Nanobody design against the HPr phosphocarrier from Lachnospiraceae

Target, the PTS HPr component phosphorylation site: MKFRIKLMSAKDAEEFVRIASSYDYDIDLKSGIAYLDAKSLLGVISCGVKREMEVICQDADKTFFNRVKKFAIA

Starting nanobody (VHH): QWQLVESGGGLVQAGGSLRLSCTASGFTVSSNPMGWYRQTAGNEREWVAFILVDGELFYADSVKGRFTISRDNAKNTVYLQMNSLKPEDTAVYYCAAFDVRRGRISWGQGTPVTVSS

In silico complex, binder last:
Amino acid sequence: MKFRIKLMSAKDAEEFVRIASSYDYDIDLKSGIAYLDAKSLLGVISCGVKREMEVICQDADKTFFNRVKKFAIA
Amino acid sequence: QWQLVESGGGLVQAGGSLRLSCTASGFTVSSNPMGWYRQTAGNEREWVAFILVDGELFYADSVKGRFTISRDNAKNTVYLQMNSLKPEDTAVYYCAAFDVRRGRISWGQGTPVTVSS
């Protein structure tokens, strides 16, 4: 499952990472050509604030997507 | 290969101060995002303070005004100055570096800090 997000502040990054960390499966972010762990706040803040990123995960029932959709973009 | 070595942990009374050090090898602290996390038994590691390549600083709300992260590029070392320590600050403190090329965090071994009442 893939969808795009944009995090506009460090507070957005904190919330996104907290939600992502509550799931056992891997959640990856693609920022340009770089891949990073969505559960790693240092990485997300360093590379992902005010940038469009692609979320890559196995969210078959869409529970993760529904919780982070406020960050989703078209 | 990237290595991070923490030091400066120990036992301190509430209200006291400690300075943690993290010396890096295999990379430069000036060129990579750096930070401190901490972990208590039975809990996930929580972030404490970050310093980005451009020098921008971030602090967890629980430590703002008490902790200061800094770096010394000549010594390739990052510091965490911890003032006004509370028993709630008791944890194993981990130095972290973000490897942008691999998209992963490199961790130190951790340094225990105990704050007694």

The site centres on a largely nonpolar helical stretch of the target, from Leu41 to Cys47. Binder residues Pro33, Phe50 and Phe98 gather around target Leu42, whose backbone forms a hydrogen bond with binder Tyr37. Binder Trp47 lies against target Leu41 and hydrogen-bonds to target Glu14. Numbering is sequential along each chain and follows no antibody scheme.

All structures and binding outcomes here are computed, not measured. Each trial mutates the baseline, meaning the best design up to that point.

1. Phe50→Tyr in CDR2 is paired with Phe98→Trp in CDR3. Phe50 rests on target Leu41, Leu42 and Ile45, while Phe98 covers target Leu42, Gly43 and Cys47. Predicted binding is greatly reduced, and the starting design remains the baseline. The variant has no reliable placement on the target. Both rings gain bulk and a polar group, which a close fit around Leu42 may not accommodate.

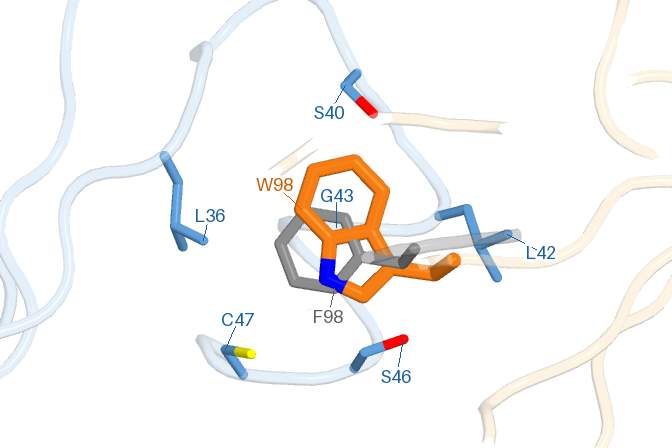
Phe98→Trp, with the old side chain in gray, the new one in orange, and target residues including Leu42, Gly43 and Cys47 in blue. Each close-up shows one of several predicted models, with close polar atoms joined by dashes; the text follows the consensus of the predictions, so the two can differ.

2. Phe50→Tyr now comes with Gly103→Ala in CDR3. Phe50 sits on the nonpolar helix, and Gly103 only grazes target Tyr35, Leu36 and Asp37. The variant scores below the baseline and is dropped. Its binding geometry is uncertain. A hydroxyl among nonpolar side chains could be costly, as could a methyl group where the loop approaches the target strand.

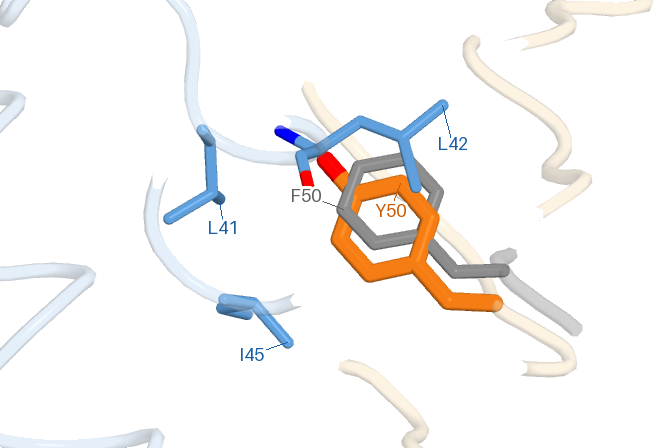
Phe50→Tyr beside target Leu41, Leu42 and Ile45.

3. Pro33→Leu changes a CDR1 residue lying against target Leu42 and Ser46, and Val100→Ile changes a CDR3 residue that brushes target Cys47. The pair is predicted to be severely damaging and is not kept. No dependable complex emerges. Proline is compact and restrains the backbone, so leucine may crowd the helix or loosen the loop, although Ile100 could also contribute.

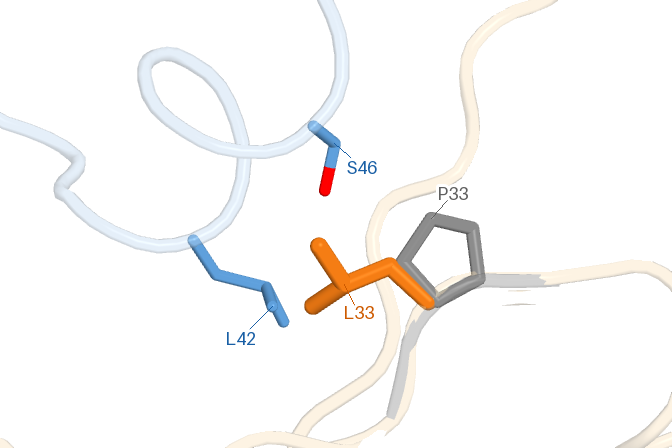
Pro33→Leu overlaid on the baseline pose, near target Leu42 and Ser46.

4. Phe58→Tyr in CDR2 accompanies Val100→Tyr. Phe58 contacts target Ala10 and Ile45, while Val100 hardly reaches target Cys47. Predicted binding is improved, and both tyrosines enter the baseline. Tyr58 keeps the same partners, and Tyr100 now packs against Cys47. The larger ring plausibly fills space that valine leaves open, but the effects of the two mutations are not separated.

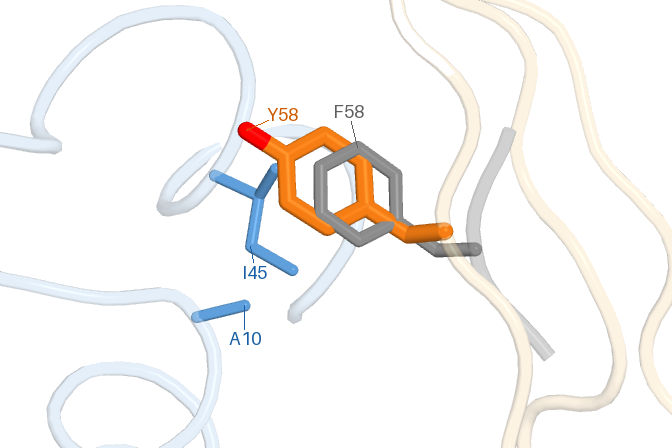
Phe58→Tyr with target Ala10 and Ile45.

5. Ser31→Asn alters a CDR1 position with no persistent target contact, and Ile105→Glu alters a CDR3 residue resting on target Ser40. This variant outperforms the baseline in silico and replaces it. Asn31 still has no regular partner, whereas Glu105 hydrogen-bonds to Ser40 and lies against both Ser40 and Leu42. A carboxylate can accept a hydrogen bond from serine, as isoleucine cannot, which is a likely contribution to the gain.

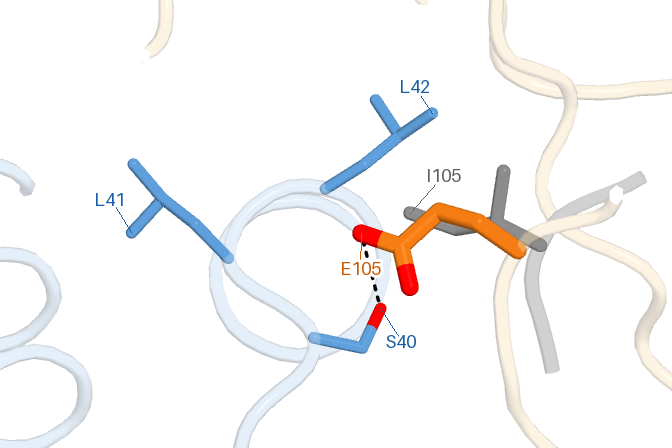
Ile105→Glu next to target Ser40, Leu41 and Leu42.

6. Phe50→Asn and Phe98→Leu replace both phenylalanines beside target Leu42. Phe50 also touches target Leu41 and Ile45, and in this baseline Phe98 also reaches target Leu36, Gly43 and Cys47. The variant scores far below the baseline, which stands. It cannot be placed with confidence. Asparagine is small and polar, and leucine lacks a broad flat face, so the helix probably loses much of its nonpolar cover.

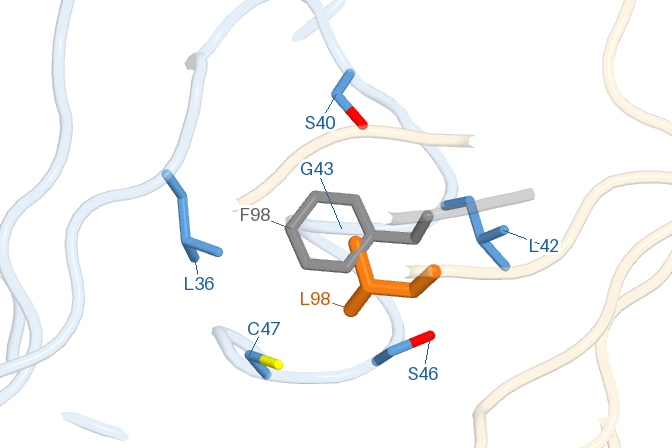
Phe98→Leu among target residues including Leu36, Leu42, Gly43 and Cys47.

7. Leu52→Tyr in CDR2 is combined with Glu105→Thr. Leu52 lies on target Ile45 and Ser46, and Glu105 hydrogen-bonds to target Ser40 while touching Leu42. Predicted binding is sharply reduced, so neither mutation is retained. With no trustworthy pose, the reason is a guess: tyrosine may be too large for the space beside Ile45, and threonine may not reproduce the bond to Ser40.

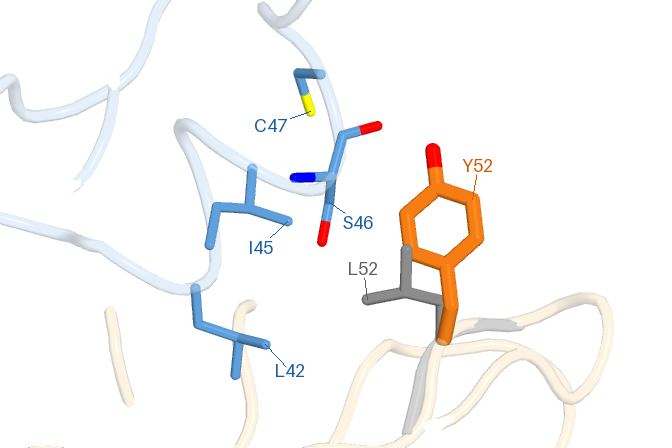
Leu52→Tyr superimposed on the baseline pose, with target Leu42, Ile45, Ser46 and Cys47.

8. Pro33→Asp and Leu52→Arg introduce charges where proline meets target Leu42 and Ser46 and leucine meets target Ile45 and Ser46. The combination underperforms by a wide margin in silico and is discarded. Asp33 gains a hydrogen bond to Ser46 but no longer touches Leu42. Arg52 loses the leucine's packing and sits near target Arg51. Lost nonpolar contact and repulsion between the arginines probably outweigh the new bond.

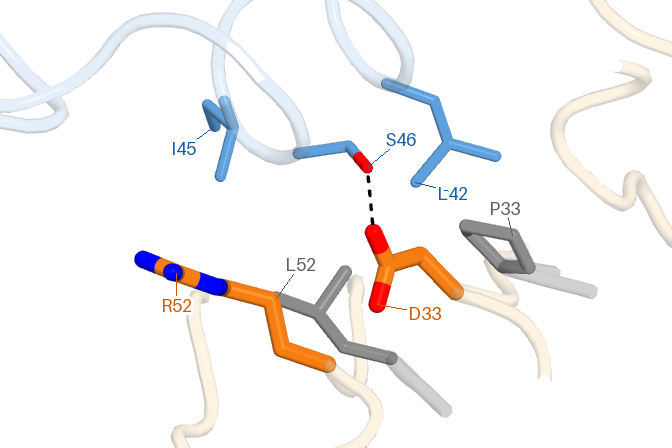
Pro33→Asp and Leu52→Arg facing target Leu42, Ile45 and Ser46.

9. Leu52→Phe is tested with Ala97→Leu in CDR3. Leu52 contacts target Ile45 and Ser46, and Ala97 just skims target Leu42. The pair is predicted to be highly damaging, leaving the baseline in place. The modelled arrangement is too uncertain to show new contacts. Both side chains grow, so crowding against the helix or within the nanobody is possible.

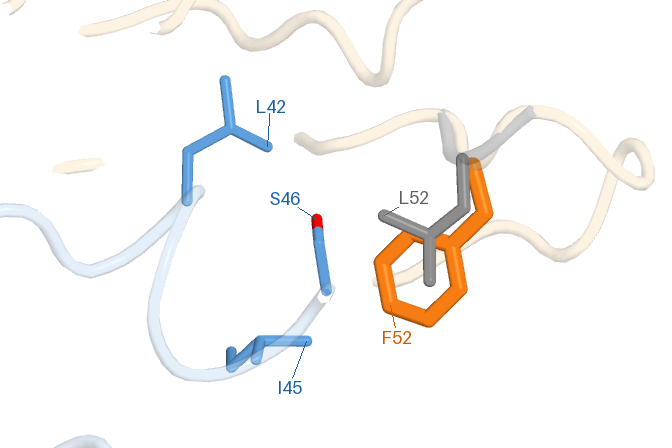
Leu52→Phe overlaid on the baseline pose, beside target Leu42, Ile45 and Ser46.

10. Phe50→Lys and Leu52→Phe both fall in CDR2, where the original residues together cover target Leu41, Leu42, Ile45 and Ser46. The variant scores far below the baseline and is set aside. It has no well-defined position on the target. Lysine would bring a charge onto a nonpolar patch, which is probably costly, and Phe52 may add a steric problem.

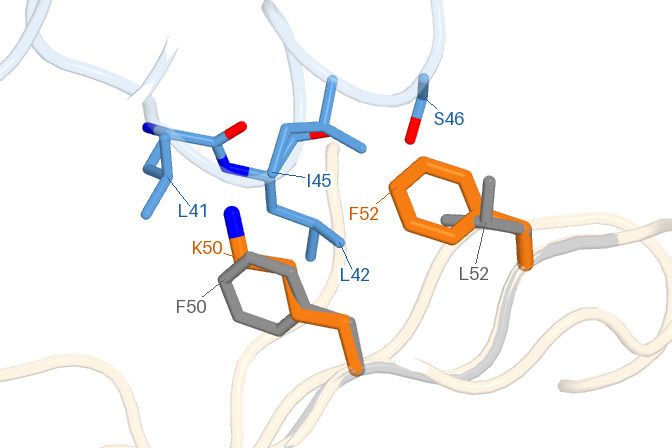
Phe50→Lys and Leu52→Phe laid onto the baseline pose, with target Leu41, Leu42, Ile45 and Ser46.

11. Asn32→His changes a CDR1 residue with no stable target partner, and Glu105→Asp shortens the acid that contacts target Ser40 and Leu42. The pair is predicted to be advantageous and joins the baseline. His32 makes no lasting contact. Asp105 keeps the hydrogen bond to Ser40 but gives up the packing, and neighbouring binder Arg104 gains a salt bridge to target Asp28. The shorter acid may position the loop so that Arg104 can reach, though an indirect effect of His32 is not excluded.

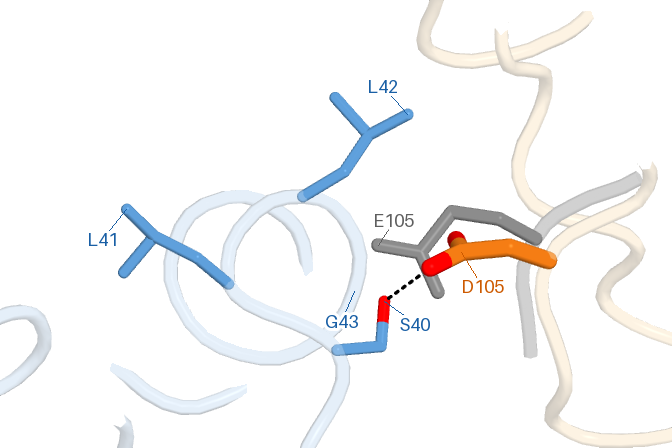
Glu105→Asp near target Ser40, Leu41, Leu42 and Gly43.

12. Phe50→Ala comes with Phe98→Gln. Phe50 covers target Leu41, Leu42 and Ile45, and Phe98 now lies across target Leu36, Ser40, Leu42 and Gly43. Predicted binding is much reduced, and the baseline holds. Ala50 scarcely reaches Leu42, and Gln98 retains only Leu42 and Gly43. Binder Trp47 also loses target Glu14, and binder Gly103 loses a backbone hydrogen bond to target Asp37, suggesting that the rings help seat the wider interface.

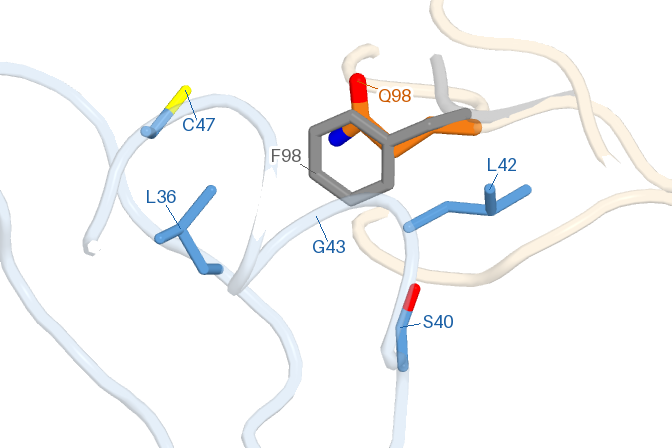
Phe98→Gln with target residues including Leu36, Ser40, Leu42 and Gly43.

13. Tyr58→Phe and Asp105→Glu restore earlier residues. Tyr58 touches target Ala10 and Ile45, and Asp105 hydrogen-bonds to target Ser40. The variant underperforms in silico and is not adopted. Phe58 keeps the same partners, and Glu105 holds the bond while regaining packing on target Ser40 and Leu42. However, binder Arg104 loses its salt bridge to target Asp28 and its contact with Asp37, which may explain the decline.

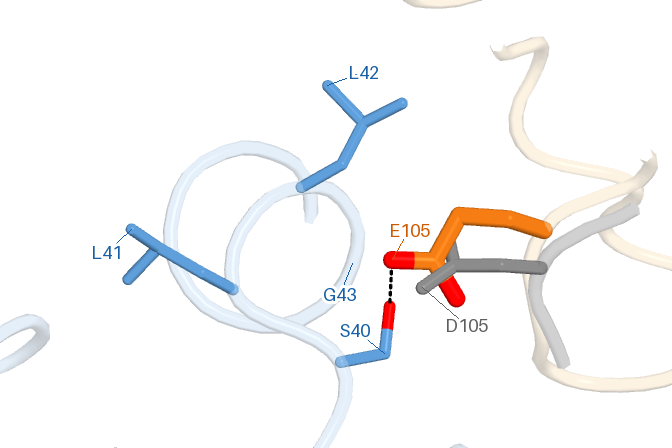
Asp105→Glu beside target Ser40, Leu41, Leu42 and Gly43.

14. Thr28→Ser, at a binder CDR1 position with no consistent target contact, is paired with Asp105→Glu at the hydrogen bond to target Ser40. The result scores below the baseline, which is retained. Ser28 finds no regular partner, and Glu105 bonds to Ser40, but the bridge from binder Arg104 to target Asp28 is again absent. Its loss alongside different companion mutations supports the idea that side-chain length at 105 matters.

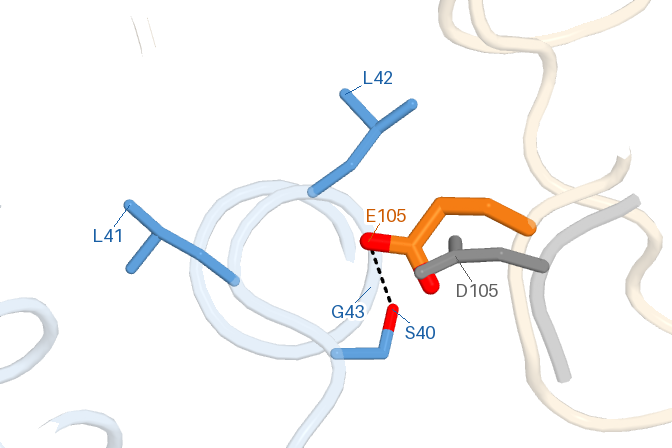
Asp105→Glu and the target stretch from Ser40 to Gly43.

15. Pro33→Met is combined with Arg104→Met. Pro33 rests on target Leu42 and Ser46, while Arg104 pairs with target Asp28 and lies against Asp37. These mutations are predicted to be very damaging and are dropped. No convincing pose is found. Methionine cannot form the salt bridge, and a long flexible chain at 33 may fit less well than proline.

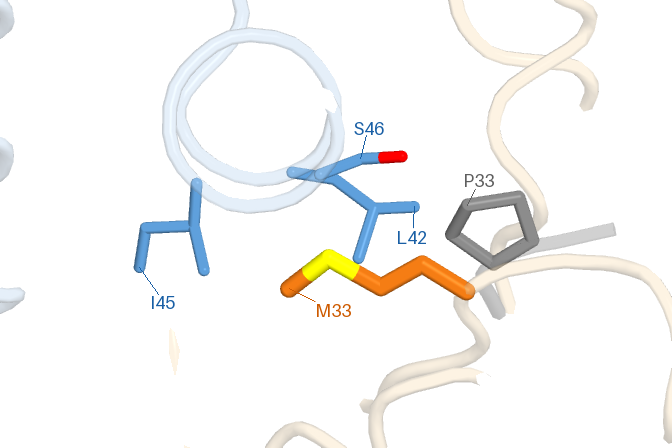
Pro33→Met near target Leu42, Ile45 and Ser46.

16. Pro33→Phe accompanies Leu52→His. Both original residues touch target Ser46, and Pro33 also meets Leu42. The variant underperforms heavily in silico, so the baseline stays. Phe33 contacts target Leu42, Ile45 and Ser46, while His52 has no sustained contact. The larger ring may displace its neighbour, or histidine may suit this spot poorly. The contacts alone do not explain so large a drop.

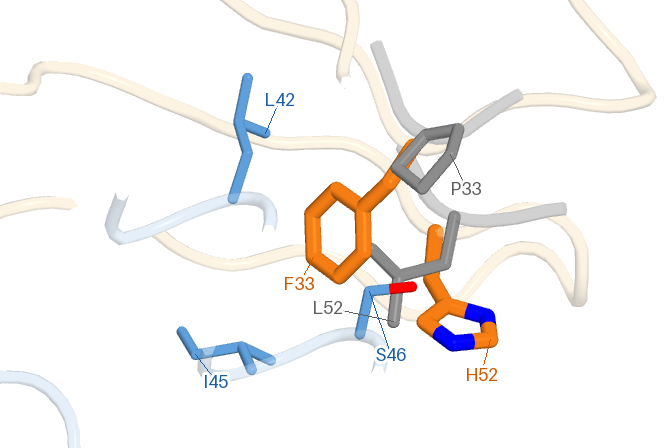
Pro33→Phe and Leu52→His with target Leu42, Ile45 and Ser46.

17. Phe98→Tyr adds a hydroxyl to the ring covering target Leu36, Ser40, Leu42 and Gly43, and Asp105→Glu lengthens the acid bonded to Ser40. Predicted binding is strongly reduced, and neither is kept. Tyr98 loses Leu36 and Ser40. Glu105 keeps its hydrogen bond, but binder Arg104 parts from target Asp28 and Asp37. The drop exceeds those with Glu105 in trials 13 and 14, suggesting that the hydroxyl carries its own cost.

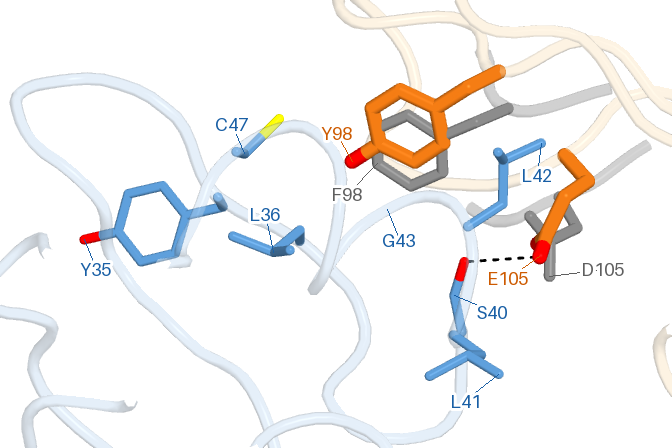
Phe98→Tyr and Asp105→Glu among target residues including Leu36, Ser40, Leu42 and Gly43.

18. Tyr58→Phe is paired with Phe98→Thr. Tyr58 lies on target Ala10 and Ile45, and Phe98 spans target Leu36, Ser40, Leu42 and Gly43. The variant scores far below the baseline and is not carried forward. Phe58 keeps only Ile45, Thr98 keeps only Gly43, and binder Arg104 loses target Asp28 and Asp37. Binder Tyr100 picks up target Ala34 and Leu36 and a hydrogen bond to Ser46, so CDR3 seems to rearrange without making up for the missing ring.

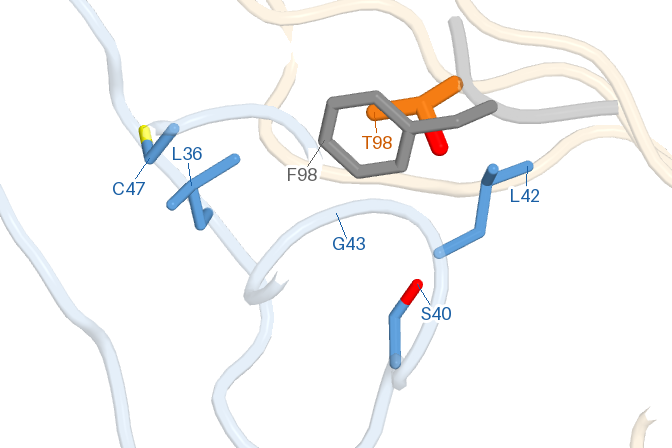
Phe98→Thr with target residues including Leu36, Ser40, Leu42 and Gly43.

The best design is the one from trial 11, which differs from the start by Ser31→Asn, Asn32→His, Phe58→Tyr, Val100→Tyr and Ile105→Asp. It scores far above the starting nanobody, and its interface is predicted with confidence.

Final nanobody: QWQLVESGGGLVQAGGSLRLSCTASGFTVSNHPMGWYRQTAGNEREWVAFILVDGELYYADSVKGRFTISRDNAKNTVYLQMNSLKPEDTAVYYCAAFDYRRGRDSWGQGTPVTVSS

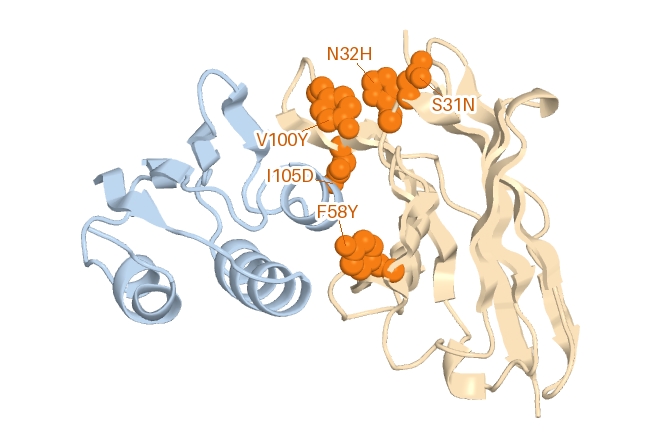
The final complex, with the target in pale blue, the binder in pale orange, and side chains that differ from the start as orange spheres.

The predictions favor a closely fitted nonpolar core over the target helix, with compact Pro33, aliphatic Leu52 and phenylalanines at binder positions 50 and 98. Every variant that changes one of these scores below its baseline, although each carries two mutations. The framework supports this core, with Tyr37 bonded to the backbone of target Leu42, Trp47 bonded to target Glu14, and Asp61 paired with target Lys11.

Around the core, the predictions favor tyrosines at binder positions 58 and 100, the former against target Ala10 and Ile45 and the latter against Cys47. The polar edge is best matched by Gly103 bonding to the backbone of target Asp37, Arg104 pairing with target Asp28, and a short acid at 105 bonding to target Ser40. Binder Asn31 and His32 have no evident contact role. On this computed evidence, the changes to avoid are charge, hydroxyl groups or extra bulk in the core, smaller replacements for its phenylalanines, and a longer acid at 105 that may cost Arg104 its salt bridge.